Target, a DUF1330 domain-containing protein from Rhodobacterales: MTALIVARFDVKNAEKMNAYATAAGPTVLAHGGEFVAMGEKVGALVGEEEKQSVAMVRFPDVASAKTWFASPEYTACKSLREEAAEMQFTLYETD

Starting binder, a nanobody (VHH): QVQLVESGGRLVQTGGSLRLSCAASGDISTLLLYGWFRQAPGKEREFVAAIQRFEPRTYYADSVAGRFTISRDNAKNTVALQMNSLKPEDTAIYYCAANRTPDIGSPYDYWGQGTQVTVSS

Here is the predicted structure of the unmutated complex.
């Protein structure tokens, strides 16, 4: 069972968002994660979506994703993340 | 709102070396891949090299493998192309490109204006 994190976000500060991505990106790889895609909303097809941007990251399993999120190195990025963007992370289990 | 600006293109002699640089600015947090492409007069634009933004993986066209090296500095948001053992057939406009997917074969979302490299005999 693999895990997928879908992050939906609105950037508040572009410079801090670039700094966050630069600091946080390597932490994903260190825990076996891989970046699937990034995107900008074109429009909602069914339902509503308030956030303008999306990032998708795959981990080997749910435990790895949770370990990454709780890790000291990712936790060190939390303040910068909060200044950079309004973010919602959702963790999914996949086959 | 991504801007890519190339620099470093110039006239060099056959066998020479040249380093191109590309600075990325704007809303670059969603970029996953950088690439270099080139277009010679009368020819189609062709892939040269690519590098993943957060992984150490690099890719090269067969025509440049072993002679060119792509690198990146994520702290400075730059990507570079070191070109060694230059040949007249390397003469082209070189374009920096970036994408929001790790797939090197997908169409790239963002392009620079290009920088001219001319290799004289």
């Amino acid at each position: 069972m693999t895990a997928l994190i879908v992050a939906r976000f609105d950037v508040k500060n572009a410079e801090k968002m670039n700094a966050y991505a630069t600091a946080a990106g390597p932490t994903v790889l260190a825990h076996g994660g891989e970046f699937v895609a990034m995107g900008e909303k074109v429009g909602a097809l069914v339902g509503e979506e308030e956030k303008q941007s999306v990032a998708m990251v795959r981990f080997p399993d749910v435990a790895s994703a949770k370990t990454w999120f709780a890790s000291p190195e990712y936790t060190a990025c939390k303040s910068l993340r909060e200044e950079a963007a309004e973010m919602q992370f959702t963790l999914y289990e996949t086959d | 709102q991504v801007q890519l600006v190339e620099s470093g293109g110039r006239l060099v002699q056959t066998g020479g070396s040249l380093r191109l640089s590309c600075a990325a600015s704007g809303d670059i947090s969603t970029l996953l891949l950088y690439g270099w492409f080139r277009q010679a007069p009368g020819k189609e634009r062709e892939f040269v090299a690519a590098i993943q933004r957060f992984e150490p993986r690099t890719y090269y066209a067969d025509s440049v493998a072993g002679r060119f090296t792509i690198s990146r500095d994520n702290a400075k948001n730059t990507v570079a192309l070191q070109m060694n053992s230059l040949k007249p057939e390397d003469t082209a406009i070189y374009y920096c490109a970036a994408n929001r997917t790790p797939d090197i074969g997908s169409p790239y979302d963002y392009w620079g204006q290009g920088t001219q490299v001319t290799v004289s005999s």

The site on the target combines a helical stretch, from A14 to L29, with strands that carry F9, E34 through E40, S53 and V54. The nanobody reaches it with all three of its CDR loops. Both chains are numbered sequentially, without an antibody numbering scheme.

Every structure and outcome here comes from computer prediction, and none from a laboratory measurement. All edits are to the binder. Each design is built on and compared with the working design, the best one so far.

## Design 1: CDR1 and CDR3

Problem: Binder L32 rests against target F35, A37 and M38, while binder P102 grazes target F35 and V36. Categorise L32R+P102M: is it predicted to be affinity-enhancing, affinity-reducing or affinity-neutral?

Solution: Strongly affinity-reducing in the prediction, with no reliable bound arrangement. Arginine's charge probably suits this nonpolar patch poorly, though P102M may contribute. The starting binder remains the working design.

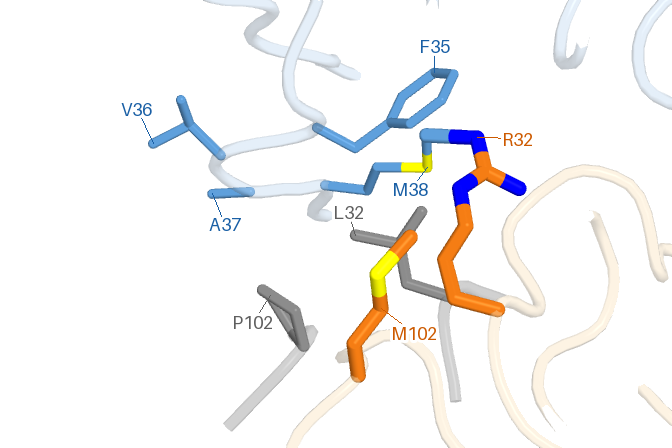
L32R+P102M beside target F35 through M38, with old side chains gray, new ones orange and target residues blue. In every panel, a dashed line is a polar contact in that particular model; the text follows the consensus of the predictions, so the two can differ.

## Design 2: Position 30

Problem: In CDR1, T30 packs against target M38. Does T30M sacrifice predicted binding strength?

Solution: No, predicted strength improves. M30 keeps that contact and also reaches target F9, G39 and E40. Its longer, flexible side chain likely covers surface that threonine cannot reach. T30M enters the working design.

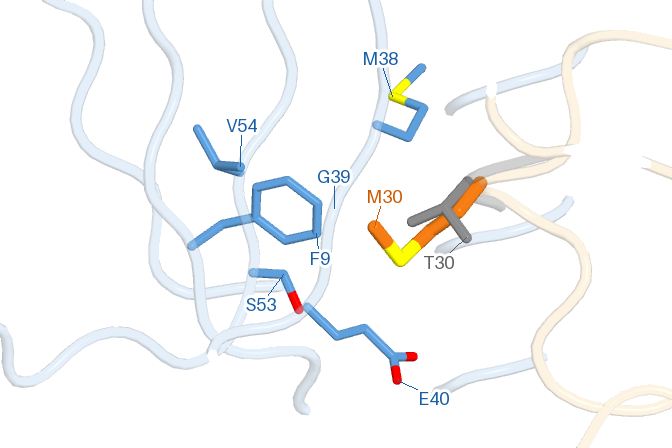
T30M with target F9, M38, G39 and E40.

## Design 3: CDR1 and CDR2

Problem: Binder S29 contacts target M17 and N18, with a backbone hydrogen bond to the latter. Binder E55 lies against target L29. In the model, does S29A+E55G tighten or loosen the complex?

Solution: It tightens the modelled complex, and both edits are kept. A29 retains the M17 contact and the hydrogen bond, which needs no serine hydroxyl. G55 only brushes the target's leucine, and binder M30 loses target E40. Removing polar groups from nonpolar surroundings may help, but neither edit can be credited alone.

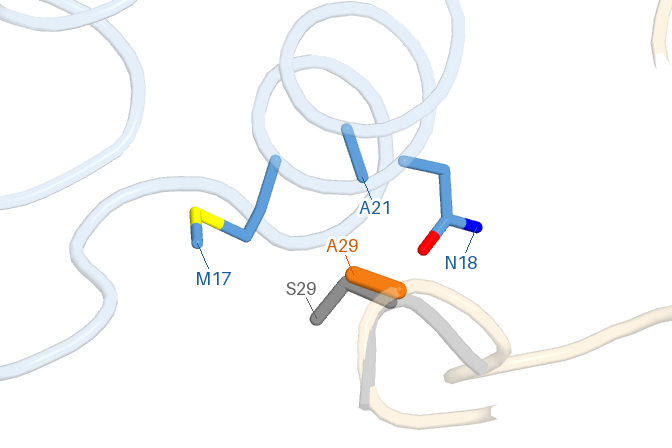
S29A with target M17, N18 and A21.

## Design 4: Positions 32 and 55

Problem: Binder L32 sits on target F35, A37 and M38, and binder G55 skims target L29. Would you expect L32I+G55L to give a stronger or weaker binder?

Solution: Much weaker by prediction, and the model cannot place it with confidence. Isoleucine branches closer to the backbone than leucine, and replacing glycine adds bulk while restricting the loop. Either could disturb the fit.

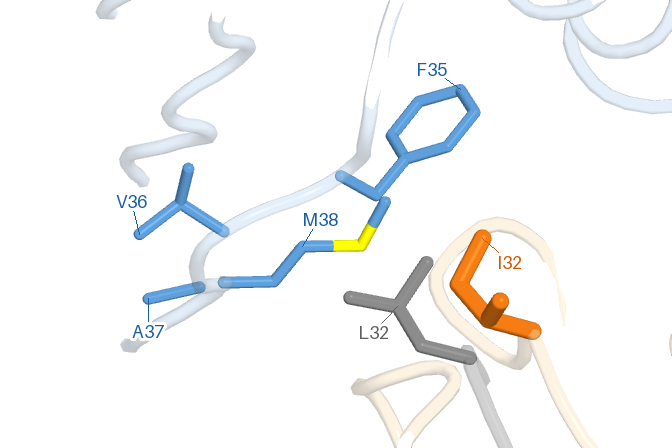
L32I with target F35 through M38.

## Design 5: Position 32

Problem: L32 again starts against target F35, A37 and M38. Categorise the predicted effect of L32W on affinity.

Solution: Sharply affinity-reducing: no dependable complex is predicted. This single edit suggests that being hydrophobic is not enough here, since tryptophan's double ring is probably too large for the space leucine fills.

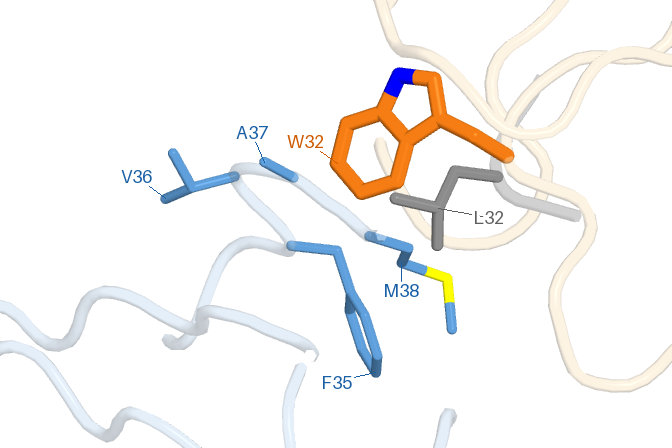
L32W with target F35 through M38.

## Design 6: Positions 26, 28 and 102

Problem: Binder G26 and I28 both make backbone hydrogen bonds to target N18, and I28 also packs against it. Binder P102 now rests on target V36. Does G26N+I28F+P102T sacrifice predicted binding strength?

Solution: Yes, a great deal of predicted strength is lost. Binder positions 26, 28 and 29 all lose their bonds to N18, although binder R53 gains one. T102 only grazes the strand, and binder F54 loses target P26. The larger side chains may push CDR1 out of its hydrogen-bonding shape.

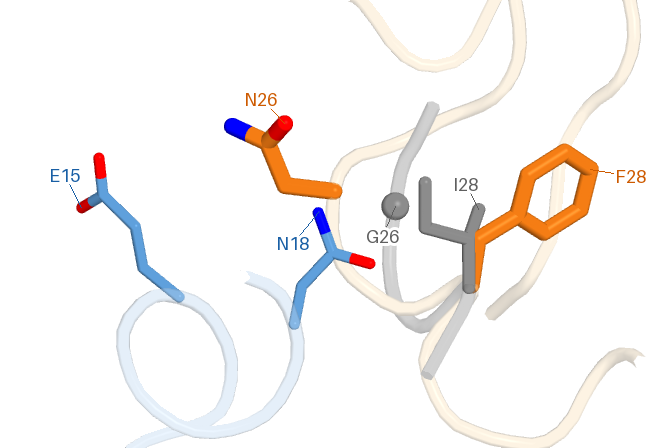
G26N and I28F near target E15 and N18.

## Design 7: Positions 27, 32 and 54

Problem: Binder D27 brushes target A14 and N18, and L32 covers target F35, A37 and M38. In CDR2, F54 lies on target G25, P26 and F35. Does D27E+L32G+F54D tighten or loosen the modelled complex?

Solution: It loosens the modelled complex severely, leaving no trustworthy placement. Glycine removes one hydrophobic side chain and aspartate replaces another with a charge, plausibly stripping the packing around target F35.

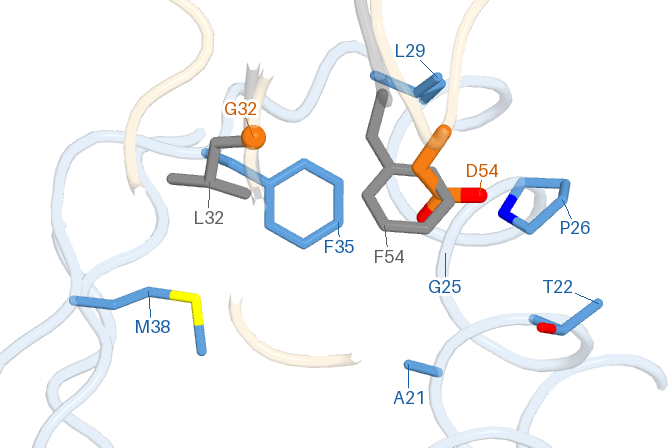
L32G and F54D with target residues including G25, P26, F35 and M38.

## Design 8: CDR2 and CDR3

Problem: Binder F54 spans target G25, P26 and F35, while T101 lightly touches target V36 and A37. Would you expect F54L+T101I to bind more strongly or more weakly?

Solution: More weakly, the model predicts. L54 keeps only target F35, and I101 makes no lasting contact. Leucine seems unable to bridge helix and strand as the broad aromatic ring does, though T101I may share the cost.

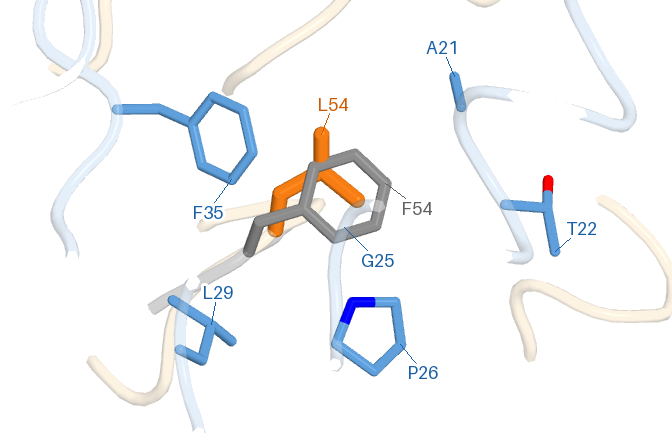
F54L with target residues including G25, P26 and F35.

## Design 9: Positions 54 and 101

Problem: From the same contacts, with binder F54 across helix and strand and T101 grazing target V36 and A37, categorise the predicted effect of F54L+T101Y.

Solution: Heavily affinity-reducing, with no credible complex predicted. Only position 101 differs from Design 8, so tyrosine appears less well tolerated there than isoleucine, perhaps because of its bulk.

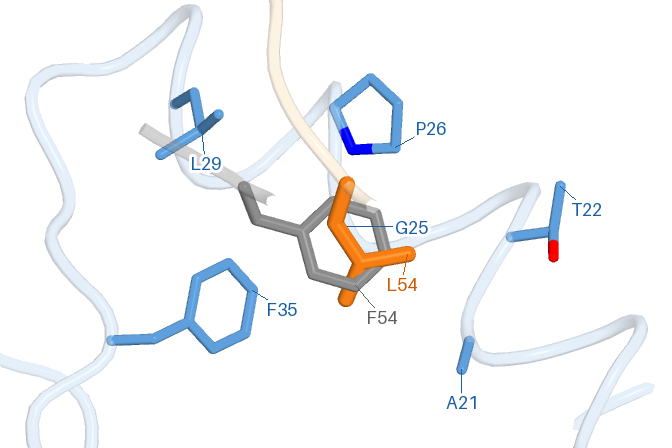
F54L facing target A21, T22, G25, P26, L29 and F35.

## Design 10: Positions 53 and 102

Problem: In CDR2, R53 just reaches target T22. In CDR3, P102 sits against target V36. Does R53I+P102S sacrifice predicted binding strength?

Solution: Yes, predicted strength falls. I53 has no stable contact, while S102 hydrogen-bonds to the backbone of target F35 and V36. These bonds may not repay the loss of proline's rigidity or of the arginine.

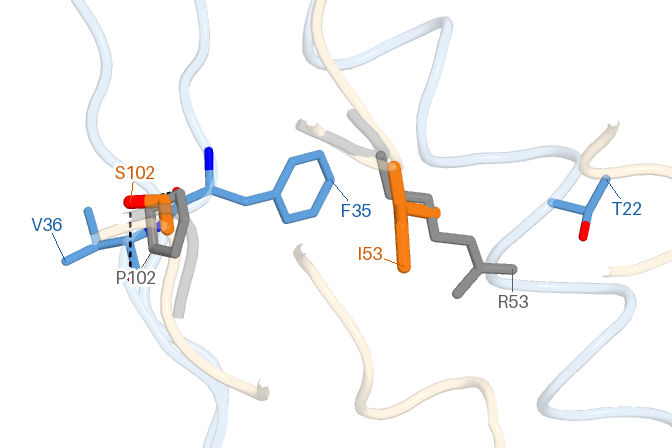
R53I+P102S with target T22, F35 and V36.

## Design 11: Positions 58 and 109

Problem: Neither T58 in CDR2 nor D109 in CDR3 touches the target consistently. In the model, does T58I+D109R tighten or loosen the complex?

Solution: It tightens the modelled complex, so both edits are carried forward. Neither new residue makes steady contact. Elsewhere, binder M30 regains target E40, P56 meets target L29, and R100 stops packing against target M38. Any benefit seems indirect, and the contacts do not explain it.

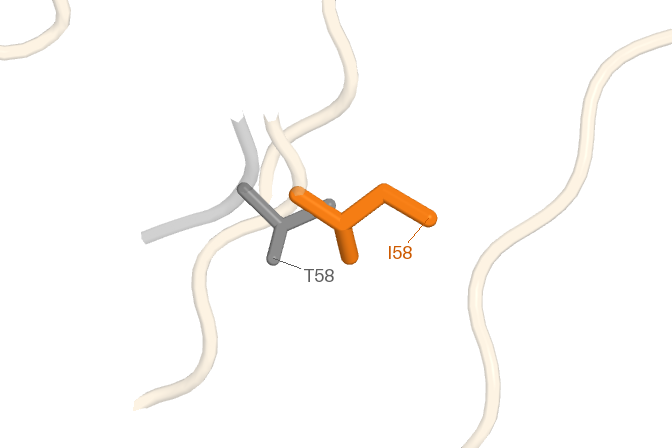
T58I, with no target residue close enough to be drawn.

## Design 12: Positions 27, 54 and 102

Problem: Binder F54 now covers target A21, T22, G25, P26 and F35. Binder D27 grazes target A14 and N18, and P102 grazes target F35 and V36. Would you expect a stronger or weaker binder from D27G+F54M+P102W?

Solution: A far weaker one is predicted. M54 misses target T22 and P26, G27 loses contact, and W102 leans on target E34. Binder R57 loses its salt bridge to E34, and P56 leaves target L29. Thinner helix coverage and crowding by tryptophan could both contribute.

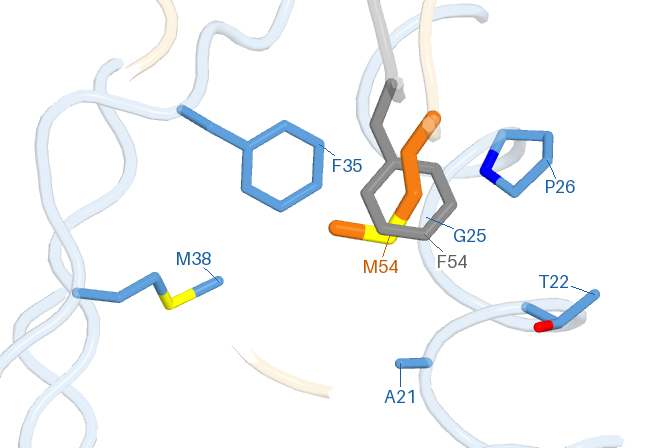
F54M with target residues including A21, T22, G25, P26 and F35.

## Design 13: Position 102

Problem: Binder P102 makes only light contact with target F35 and V36. Categorise the predicted effect of P102T.

Solution: Affinity-reducing in the model. T102 hydrogen-bonds to the backbone of target F35, and binder R100 regains packing with target M38, but P56 loses target L29. Proline may matter more for shaping CDR3 than for what it touches.

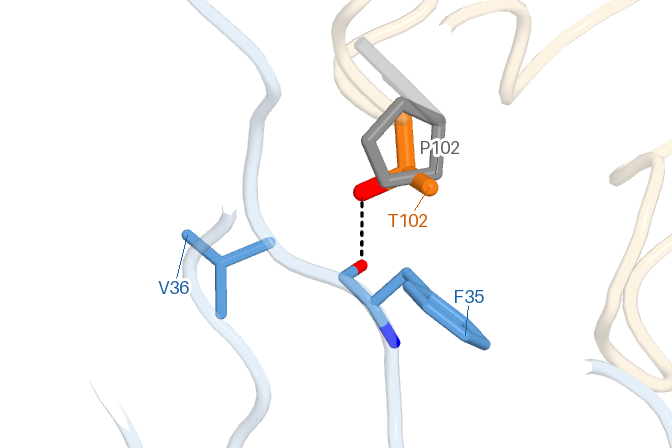
P102T with target F35 and V36.

## Design 14: Positions 32 and 54

Problem: Binder L32 packs against target F35, A37 and M38, and F54 stretches from the target helix to F35. Does L32I+F54L sacrifice predicted binding strength?

Solution: Yes, the predicted loss is large. I32 contacts the same residues as leucine, but L54 holds only target F35, and binder P56 slips off target L29. Lost helix packing is a likely cause, though isoleucine may also fit less well.

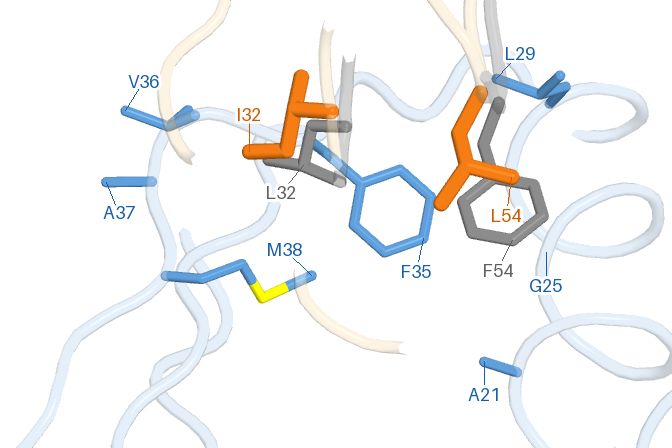
L32I+F54L with target residues including A21, G25, F35, A37 and M38.

## Design 15: Positions 53 and 55

Problem: On either side of binder F54, R53 brushes target T22 and G55 brushes target L29. Does R53Y+G55N tighten or loosen the modelled complex?

Solution: It loosens the modelled complex greatly. Y53 hydrogen-bonds to target T22, and N55 to the backbone of target F35. However, binder F54 loses target T22 and P26, and P56 loses target L29. The new bonds appear to come at the expense of CDR2's packing.

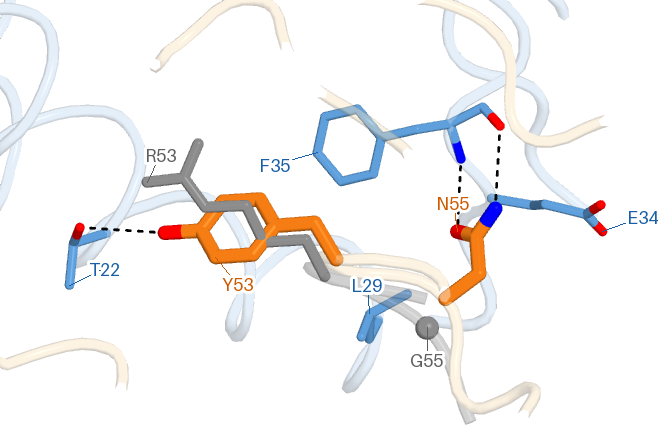
R53Y+G55N with target T22, L29, E34 and F35.

## Design 16: Positions 54 to 56

Problem: Binder F54 bridges the target helix and F35, G55 skims target L29, and P56 rests on that leucine. Would you expect F54L+G55S+P56D to make a stronger or weaker binder?

Solution: Much weaker in the prediction. S55 packs against target L29, but D56 has no steady contact and L54 again keeps only target F35. Giving up the aromatic ring, glycine and proline together probably costs both coverage and loop shape.

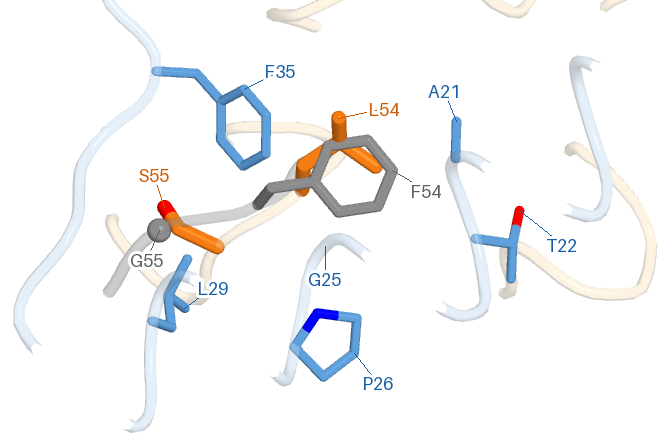
F54L and G55S with target residues including G25, P26, L29 and F35.

## Design 17: Around target F35

Problem: Binder L32 and F54 both touch target F35, with L32 extending along the strand and F54 onto the helix. Categorise the predicted effect of L32W+F54L.

Solution: Strongly affinity-reducing, with no convincing bound structure predicted. As in Design 5, tryptophan is probably too bulky, and a smaller residue at 54 does not compensate.

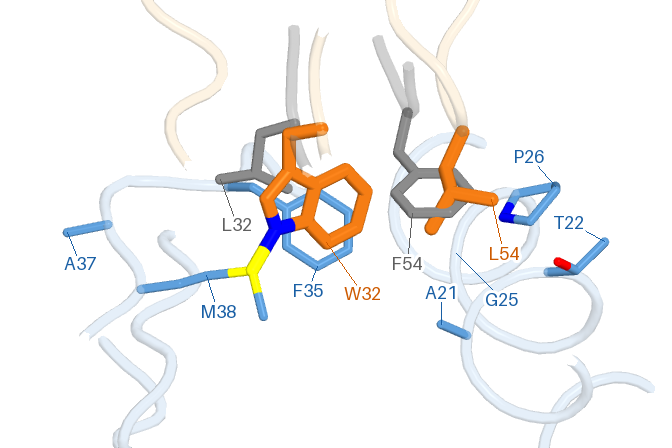
L32W+F54L with target residues including G25, P26, F35, A37 and M38.

## Design 18: CDR3

Problem: Binder R100 shares a backbone-to-backbone hydrogen bond with target M38, while I104 and Y108 make no steady target contact. Does R100L+I104V+Y108F sacrifice predicted binding strength?

Solution: No, predicted strength improves, and all three edits are kept. L100 preserves the bond and also packs against M38, while V104 and F108 stay clear of the target. Binder M30 gains target S53, and P56 loses target L29. Leucine is a plausible partner for methionine, but its contribution is not isolated.

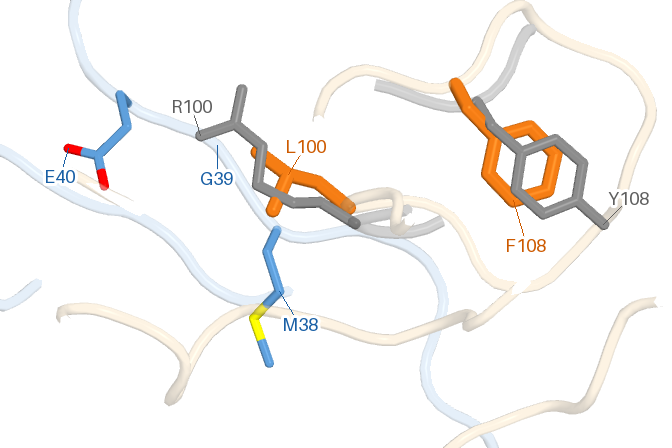
R100L and Y108F with target M38, G39 and E40.

## The final design

Design 18 is the best overall, with a confidently modelled interface and much stronger predicted binding than the start. It carries S29A+T30M+E55G+T58I+R100L+I104V+Y108F+D109R.

Final sequence: QVQLVESGGRLVQTGGSLRLSCAASGDIAMLLLYGWFRQAPGKEREFVAAIQRFGPRIYYADSVAGRFTISRDNAKNTVALQMNSLKPEDTAIYYCAANLTPDVGSPFRYWGQGTQVTVSS

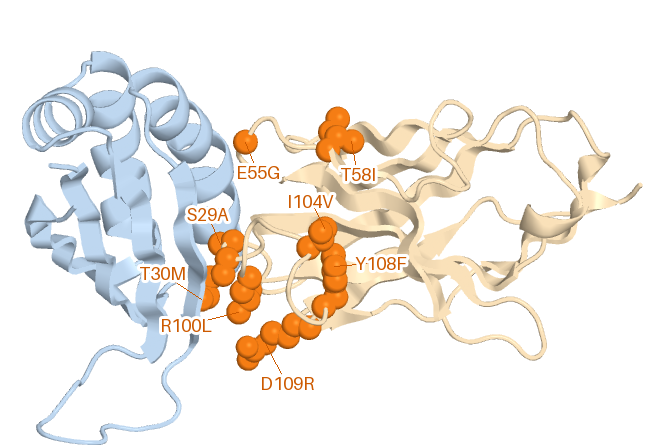
The whole final complex, with the target pale blue, the binder pale orange and side chains that differ from the start as orange spheres.

## What the target wants

The predictions favor well-fitted nonpolar side chains along the target's strands. Leucine at binder 32 covers target F35, A37 and M38. A long, flexible methionine at 30 reaches target F9, M38 through E40, and S53, and is the one gain traced to a single edit. At 100, leucine adds packing to a backbone hydrogen bond with target M38.

On the helical side, they favor phenylalanine at binder 54, linking target A21, T22, G25 and P26 to F35. Every design replacing it fares worse, though each includes other edits. Binder G26, I28 and a small residue at 29 keep CDR1's backbone bonded to target N18. Glycine at 55 and proline at 102 seem to support useful loop shapes.

The predictions argue against bulk at binder 32, and probably against charge at 32 or 54 or a large ring at 101. They also discourage trading packing or loop shape for extra hydrogen bonds, since the designs that add such bonds from 53, 55 or 102 are all predicted to bind more weakly.